# A nanobody against a rubrerythrin-domain protein, side chain by side chain

Our target is a rubrerythrin diiron-binding domain-containing protein from Bacillota: MFYSEYDMFYRIPCMPSYGYMGYGSKVTYKKLEYALSLVKKAVEGEKEDELFYDYLISVAPTKEEKDMIKSIRNDERKHFKMFRKIYKDFTGKDIKLSDKVTFKKPKSYIKGIKKALFGELSAVEKYRDIRAGLSYRYYRDMVFEIITDEFKHSGKYNYILNINCCNMNMNYNDKVEIDSISNGWILY

We start from this nanobody, numbered sequentially along its chain: EVQLVESGGGVVQPGGSLRLSCAASGFISDFPVMYWYRQAAGIERELIASISVDNFKFYVDSVKGRFTISRDNSENTMYLQMNSLRAEDTGLYYCAAKALINQRYFKSKTYWGQGTLVTVSS

Modelled complex:
């Protein structure tokens, strides 16, 4: 016989969650159907995101920044594949994208990086809503990997902002030493 | 080795009902999602309903309100109650189940039954 974790902790055999019985049955809290709608919306941005990353890579002033943005793009491609798998597994359908994509180029590299930074931070919150609608650890762990990658990306974009903010006020040698210490990642 | 066995197909008149069953054998106790697919003559197999182990259900529009999917997780058995059957519901009905093979690398495998024939004719 299969027992829920609730039954194991509270020794209440095969009952619905005690607190859940008195709550309004019409209210849905991050149900799978809602999570799948958010997954679909996340994937629908794929083509615009590709153009956005191509722009940032093309105008990035150093090889270091180009390589960092490419690594983020590669993670995003992985994330789109993972979201498509979730959607397909539960609905049997592929997500179709419009062939007509408009891309509004940022007015500058730095404005583009700021947009990307806050986009990553916003994605963390949105993807928690996706994860909340997934009951199986397999799918929850897929979305957790995506969420933690978005945090990693926000750190990389913030680093790019820092090195571009300081270029005009430091000589090259001082900047390199400071960046090397910062890039030494004395973070755990 | 996982095997899926469908049963309950047959011939019915329009407006009739059938109940399909799918039992998993040889046995993985935790299928996160189980599925019913339908294949009409000359058409590719299409998903019509799915159910998660926590009883979350998905239906395509053409069967919503007429078909009810359910599962008994303790027996790894899934059911499809089909009501108000129409001629367009005629086809081979397949059970499928998703098993998780490797959590670390996000690998899964879908197992398929042999199918059970449903014929709706007057």
């Amino acid at each position: 016989m299969f027992y829920s974790e609730y039954d194991m902790f509270y020794r209440i055999p095969c009952m619905p969650s005690y607190g859940y019985m008195g709550y309004g049955s019409k209210v849905t809290y991050k149900k799978l159907e809602y999570a799948l709608s958010l997954v679909k919306k996340a994937v629908e941005g794929e083509k615009e995101d590709e153009l956005f990353y191509d722009y940032l890579i093309s105008v990035a002033p150093t090889k270091e920044e180009k390589d960092m943005i490419k690594s983020i793009r590669n993670d995003e491609r992985k994330h789109f594949k993972m979201f498509r798998k979730i959607y397909k597994d539960f609905t049997g359908k592929d997500i179709k994208l419009s062939d007509k994509v408009t891309f509004k180029k940022p007015k500058s590299y730095i404005k583009g990086i700021k947009k990307a930074l806050f986009g990553e931070l916003s994605a963390v919150e949105k993807y928690r809503d996706i994860r909340a609608g997934l009951s199986y650890r397999y799918y929850r762990d897929m979305v957790f990997e995506i969420i933690t990658d978005e945090f990693k990306h926000s750190g990389k974009y913030n680093y790019i902002l820092n090195i571009n903010c300081c270029n005009m006020n430091m000589n090259y040698n001082d900047k390199v030493e400071i960046d090397s210490i910062s890039n030494g990642w004395i973070l755990y | 080795e996982v095997q899926l066995v469908e049963s309950g197909g047959g011939v019915v008149q329009p407006g009739g009902s059938l109940r399909l069953s799918c039992a998993a054998s040889g046995f993985i106790s935790d299928f996160p999602v189980m599925y019913w697919y339908r294949q009409a003559a000359g058409i590719e197999r299409e998903l019509i309903a799915s159910i998660s182990v926590d009883n979350f259900k998905f239906y395509v529009d053409s069967v919503k309100g007429r078909f009810t999917i359910s599962r008994d997780n303790s027996e790894n058995t899934m059911y499809l109650q089909m009501n108000s059957l129409r001629a367009e519901d005629t086809g081979l009905y397949y059970c499928a189940a998703k098993a998780l093979i490797n959590q670390r690398y996000f690998k899964s495998k879908t197992y398929w039954g042999q199918g059970t024939l449903v014929t709706v004719s007057s």

Every structure here is computed, and every verdict on binding is a prediction drawn from a modelled interface, with nothing measured.

## CDR2 and CDR1

We begin with Asp54→Met in CDR2, where the aspartate touches and hydrogen-bonds to the target's Ser135. Predicted affinity falls sharply. The variant cannot be placed reliably, so we have no new contacts to inspect, but the likely cost is the hydrogen bond, which methionine is poorly equipped to replace. The starting design remains the running best.

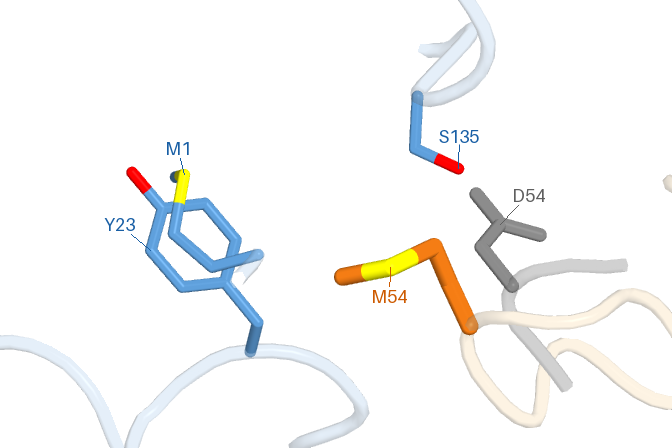
Asp54→Met, with the old side chain gray, the new one orange, and the target's Met1, Tyr23 and Ser135 blue. Dashes in these pictures mark polar contacts in a single prediction; the text goes by what most predictions agree on, which may be fewer bonds.

Next comes Ser50→Trp, at a CDR2 serine that hydrogen-bonds to the backbone of the target's Phe90. The substitution is predicted to be harmful, and we leave it behind. Again no trustworthy pose emerges; a bulky indole may simply not fit where a small hydroxyl reaches the backbone.

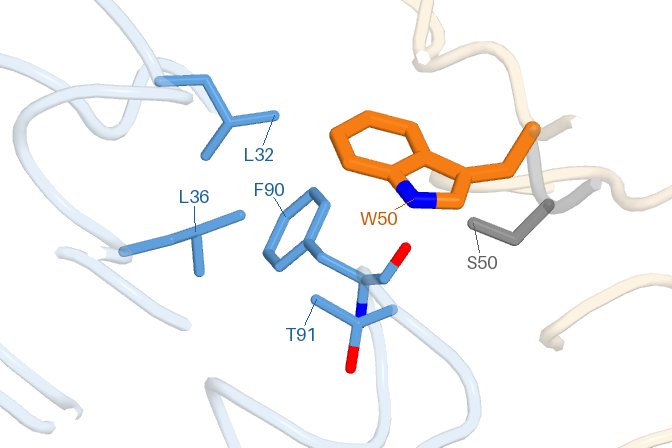
Ser50→Trp with the target's Leu32, Leu36, Phe90 and Thr91.

Over in CDR1, Phe31→Trp enlarges a ring that only grazes the target's Tyr136. The modelled interface improves, and Trp31 enters the running best. Yet tryptophan is just as marginal against Tyr136, and the binder's framework Leu47 loses touch with the target's Thr91. The contacts don't explain this gain.

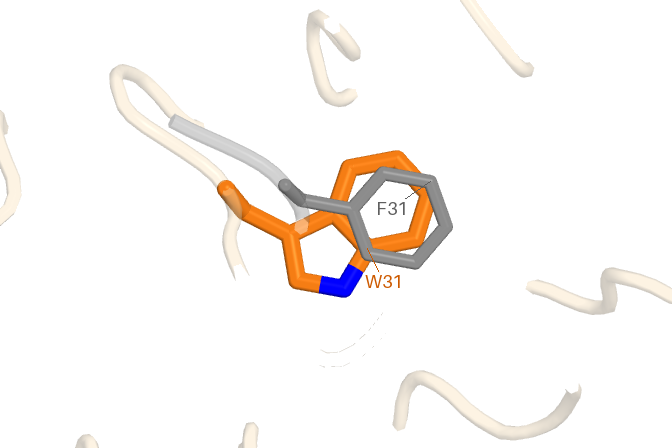
Phe31→Trp, with no target residue near enough to be drawn.

Ser52→Gly removes a CDR2 side chain that rests against the target's Phe90. This step is predicted to weaken binding, so serine stays. Glycine holds no lasting contact with the target, and its extra backbone freedom may also loosen the loop.

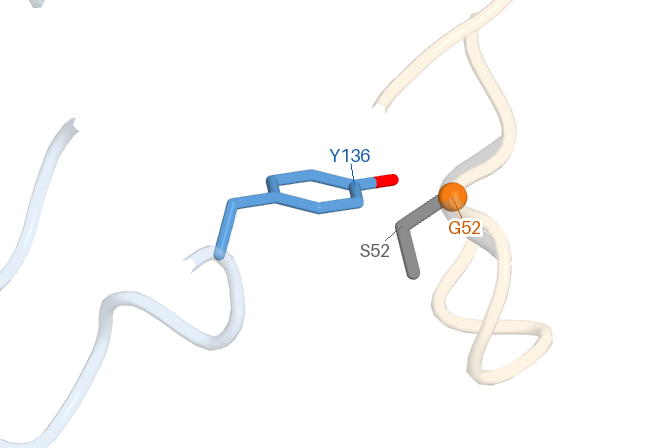
Ser52→Gly with the target's Tyr136, the earlier binder overlaid on the new pose.

## Around the target's Ser135 to Tyr139

Now look at CDR3, where Leu100→Val shortens a side chain lying against three target tyrosines, Tyr136, Tyr138 and Tyr139. Predicted affinity rises, and we carry Val100 forward. Valine keeps the first two tyrosines. Elsewhere, the binder's Phe106 gains the target's Glu145, while the binder's Val53 lets go of Tyr136. Perhaps a compact, beta-branched residue helps the rest of CDR3 settle.

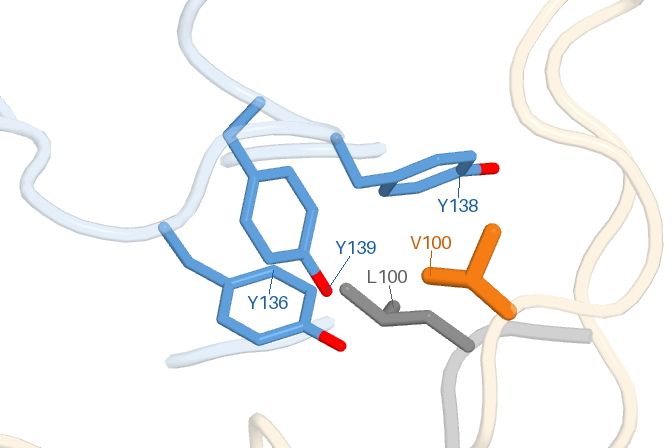
Leu100→Val with the target's Tyr136, Tyr138 and Tyr139.

With Asp54→Tyr we return to the aspartate that hydrogen-bonds to the target's Ser135. The modelled interface deteriorates, and we keep Asp54. Notice how busy the tyrosine looks: it touches the target's Thr28, Ser135 and Tyr136 and hydrogen-bonds to the backbone of the latter two, although the binder's Val100 loses Tyr136. Taken with methionine, this suggests that the site prefers a short, charged side chain to a larger one.

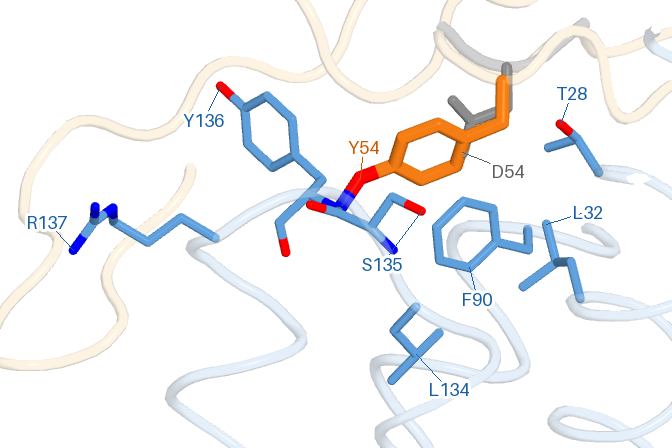
Asp54→Tyr among target residues including Thr28, Ser135 and Tyr136.

## Beside the target's Thr91

Phe58→Val replaces a CDR2 ring that leans on the target's Thr91 and Lys93. This substitution is predicted to be helpful, so Val58 joins Trp31 and Val100 in the running best. Valine retains only Thr91, and the binder's Val100 slips off the target's Tyr136. Lost contacts hardly account for a gain, though the ring may have been an awkward fit.

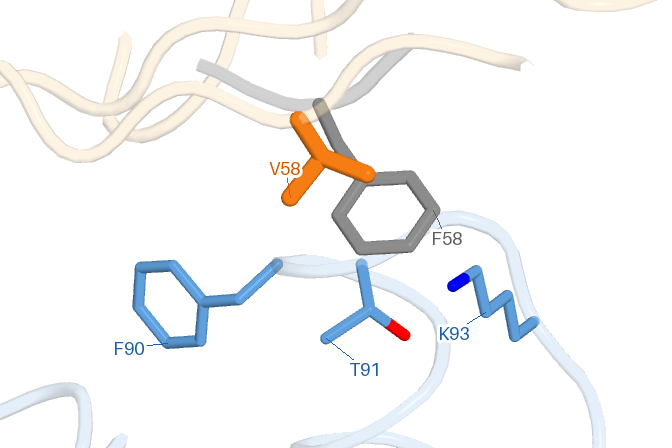
Phe58→Val with the target's Phe90, Thr91 and Lys93.

## CDR1 and CDR3 at the tyrosines

What about Pro32→Leu? This CDR1 proline sits against the target's Tyr136. Predicted affinity falls, and proline stays. Leucine reaches the target's Tyr138 and Tyr139 as well as Tyr136, and the binder's Val53 regains Tyr136. But the target's Phe90 loses its contact with the binder's Val33 and its hydrogen bond from Ser50, so the extra reach seems to be paid for there.

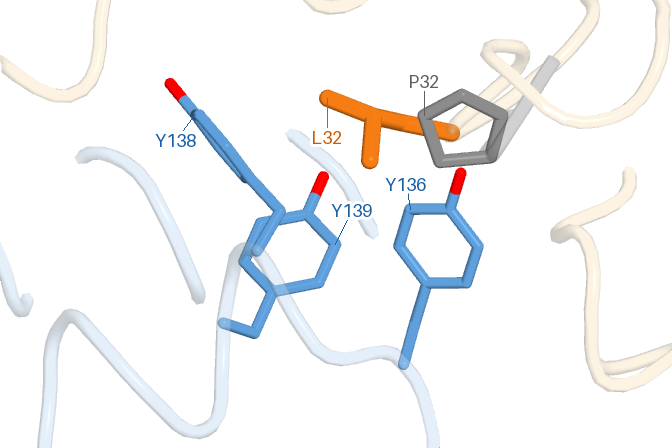
Pro32→Leu with the target's Tyr136, Tyr138 and Tyr139, the earlier binder overlaid on the new pose.

In CDR3, Gln103→Tyr changes a residue that lies along the target's Arg137 and Tyr138 and hydrogen-bonds to Asp141 and the Arg137 backbone. The step is predicted to be harmless but no real help, leaving the running best unchanged. Tyrosine preserves the packing and trades those hydrogen bonds for one to the target's Tyr136, while the binder's Ser108 picks up Tyr138. The exchange appears roughly even.

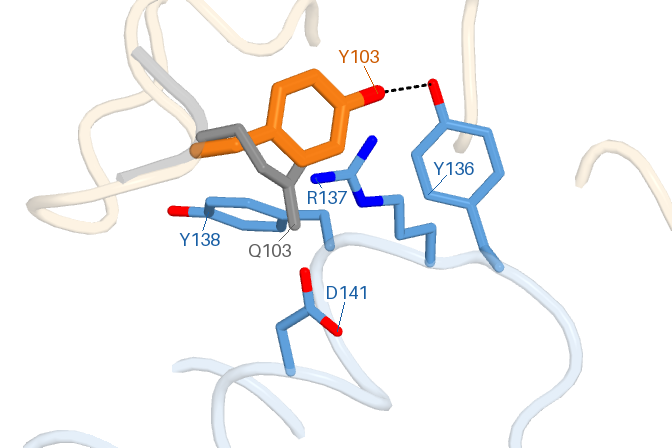
Gln103→Tyr with the target's Tyr136, Arg137, Tyr138 and Asp141.

Pro32→Val brings us back to the proline resting on the target's Tyr136. The modelled interface deteriorates, so we set this variant aside. Valine touches the same tyrosine, and the contacts offer no explanation. Since leucine also fares worse, proline's restraint on the backbone may be what matters.

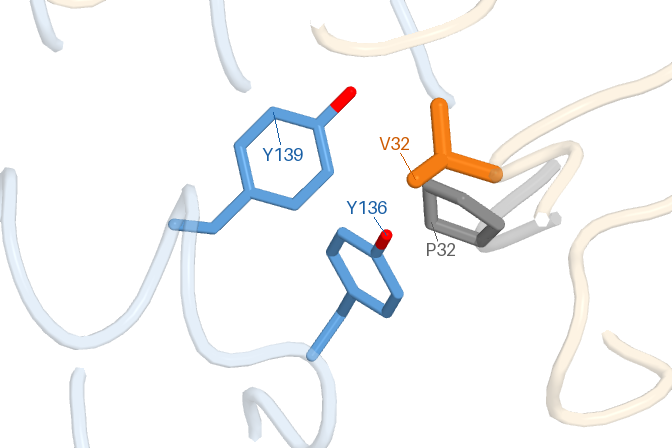
Pro32→Val with the target's Tyr136 and Tyr139.

## The target's helices and adjoining loop

Consider Phe56→Ile in CDR2. The ring nestles among the target's Tyr29, Leu32, Glu33, Leu36 and Phe90, a largely hydrophobic, helical patch. The substitution is predicted to weaken binding and is not kept. Isoleucine reaches only the target's Leu32, and the binder's Val58 parts from the target's Thr91. Being hydrophobic is apparently not enough without the breadth of the ring.

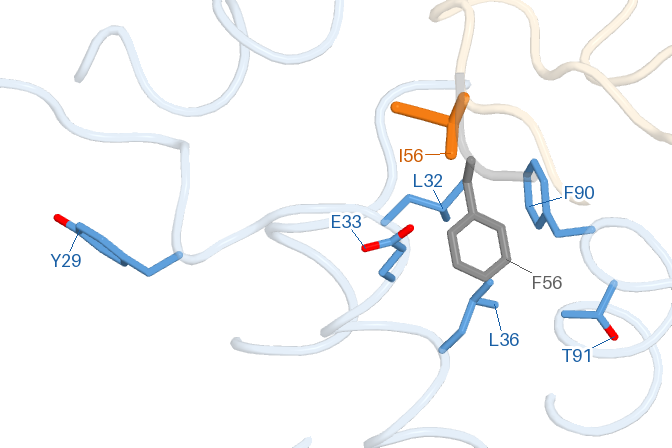
Phe56→Ile with the target's Tyr29, Leu32, Glu33, Leu36, Phe90 and Thr91.

Gln103→Val swaps out the glutamine that engages the target's Arg137, Tyr138 and Asp141. Predicted affinity falls, so glutamine remains. Valine merely brushes Asp141. Recall that tyrosine is tolerated here: the position probably needs length and a polar tip, and valine has neither.

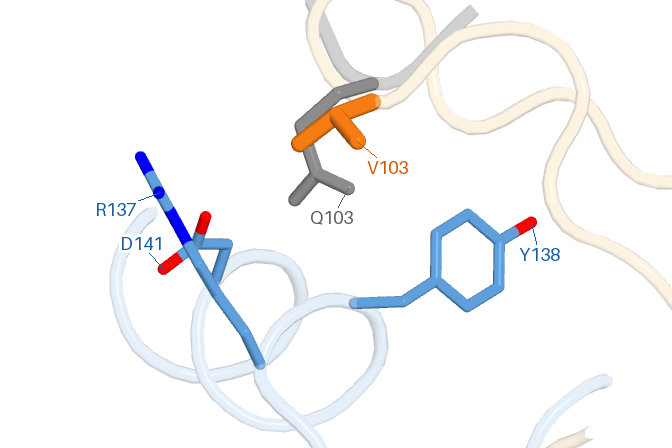
Gln103→Val with the target's Arg137, Tyr138 and Asp141.

Val33→Ile adds one carbon to a CDR1 side chain touching the target's Asp89 and Phe90. Predicted affinity holds about level, and the running best keeps valine. Isoleucine maintains both contacts and adds the target's Tyr139, while the binder's Ser108 meets the target's Tyr138. There seems to be room for the carbon, but little reward.

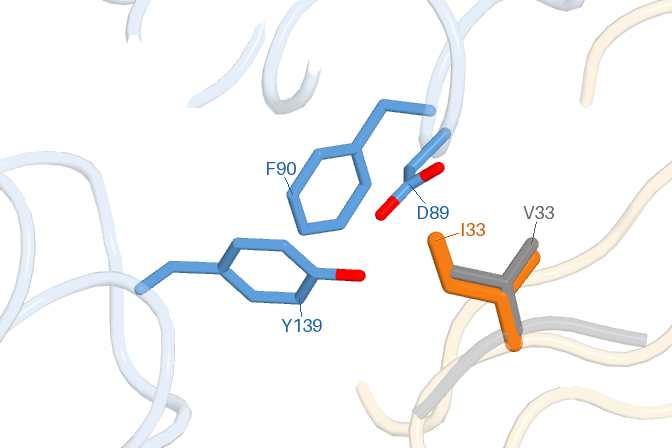
Val33→Ile with the target's Asp89, Phe90 and Tyr139.

Also in CDR1, Asp30→Pro replaces a residue that both touches and hydrogen-bonds to the target's Tyr136. The modelled interface is about as good as before, and Asp30 stays. Proline hydrogen-bonds to that tyrosine through its own backbone, and the binder's Pro32 and Ser108 gain the target's Tyr139 and Tyr138, respectively. These may offset the missing carboxylate.

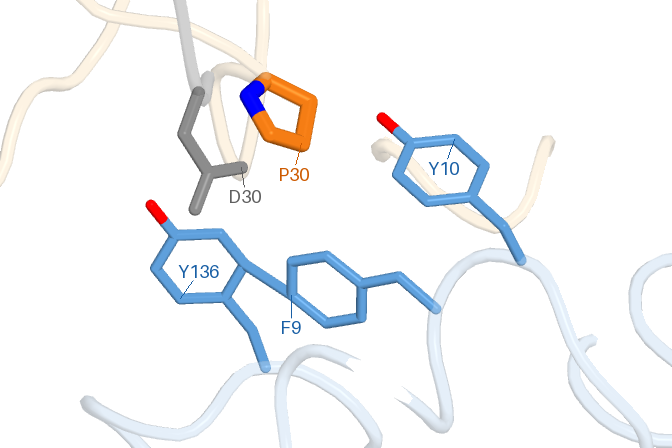
Asp30→Pro with the target's Phe9, Tyr10 and Tyr136.

Phe56→Thr puts a small polar residue in place of the ring that spans the target's Tyr29, Leu32, Glu33, Leu36 and Phe90. This is predicted to be very harmful, and phenylalanine stays. As with isoleucine, only the target's Leu32 remains in reach, and the binder's Val58 loses the target's Thr91. The binder's Val53 and Asp54 do gain packing with the target's Tyr136 and Ser135. Threonine likely costs more than isoleucine because it surrenders hydrophobicity as well as size.

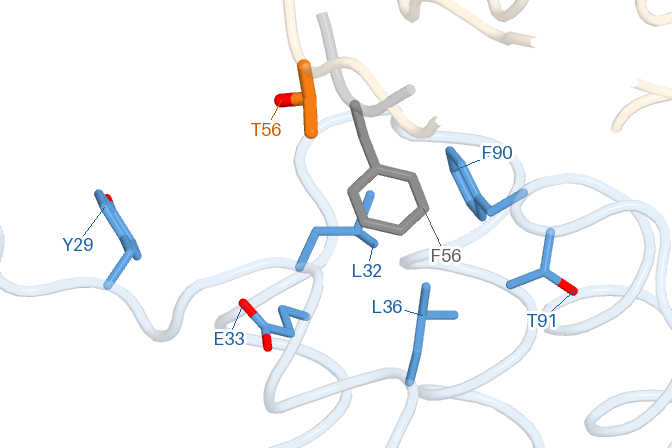
Phe56→Thr with the target's Tyr29, Leu32, Glu33, Leu36, Phe90 and Thr91.

Back in CDR3, Val100→Pro alters the valine sitting against the target's Tyr138. The modelled interface deteriorates severely, so valine is retained. The nanobody shifts on the target, and proline meets Tyr136 instead. The binder's Pro32 gains the target's Phe90 and Tyr139, but the binder's Asp30 loses its hold on Tyr136, and Gln103 comes away from Tyr138. Proline's constrained backbone probably reshapes CDR3, with effects reaching into CDR1.

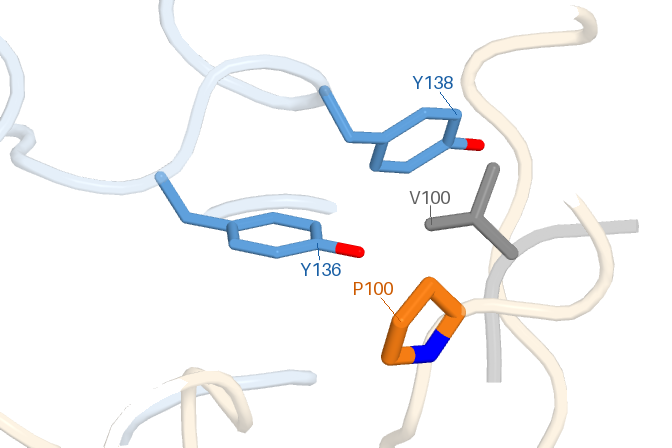
Val100→Pro with the target's Tyr136 and Tyr138.

## The whole interface

The best design in this series carries Phe31→Trp + Phe58→Val + Leu100→Val: EVQLVESGGGVVQPGGSLRLSCAASGFISDWPVMYWYRQAAGIERELIASISVDNFKVYVDSVKGRFTISRDNSENTMYLQMNSLRAEDTGLYYCAAKAVINQRYFKSKTYWGQGTLVTVSS

It is predicted to bind far better than the starting design, and its interface is modelled with moderate confidence.

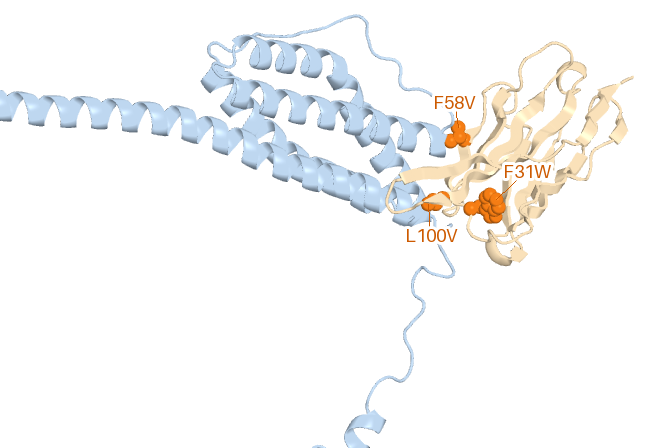
The final complex, with the target pale blue, the binder pale orange, and the side chains that differ from the start as orange spheres.

So what does this target want? The predictions favor a broad aromatic ring at binder position 56, over the target's hydrophobic helical patch. Nearby, they favor short polar residues: the binder's Ser50 and Ser52 at the target's Phe90, and its Asp54 at the target's Ser135. Facing the target's tyrosines, they favor proline at binder position 32, valine at 100, and a long hydrogen-bonding side chain, glutamine or tyrosine, at 103. Tryptophan at 31 and valine at 58 are preferred for less clear reasons, while position 30 tolerates proline and 33 tolerates isoleucine.

The model also pairs the binder's Tyr35 and Lys98 with the target's Asp89, and spreads the binder's Phe106 across the target's Met82, Tyr138, Met142 and their neighbors, though no step tests these positions.

The predictions argue against bulk at binder positions 50 and 54, glycine at 52, smaller side chains at 56 and 103, and either removing the proline at 32 or adding one at 100. Here they seem to favor a side chain that fits its site over one that simply touches more of the target.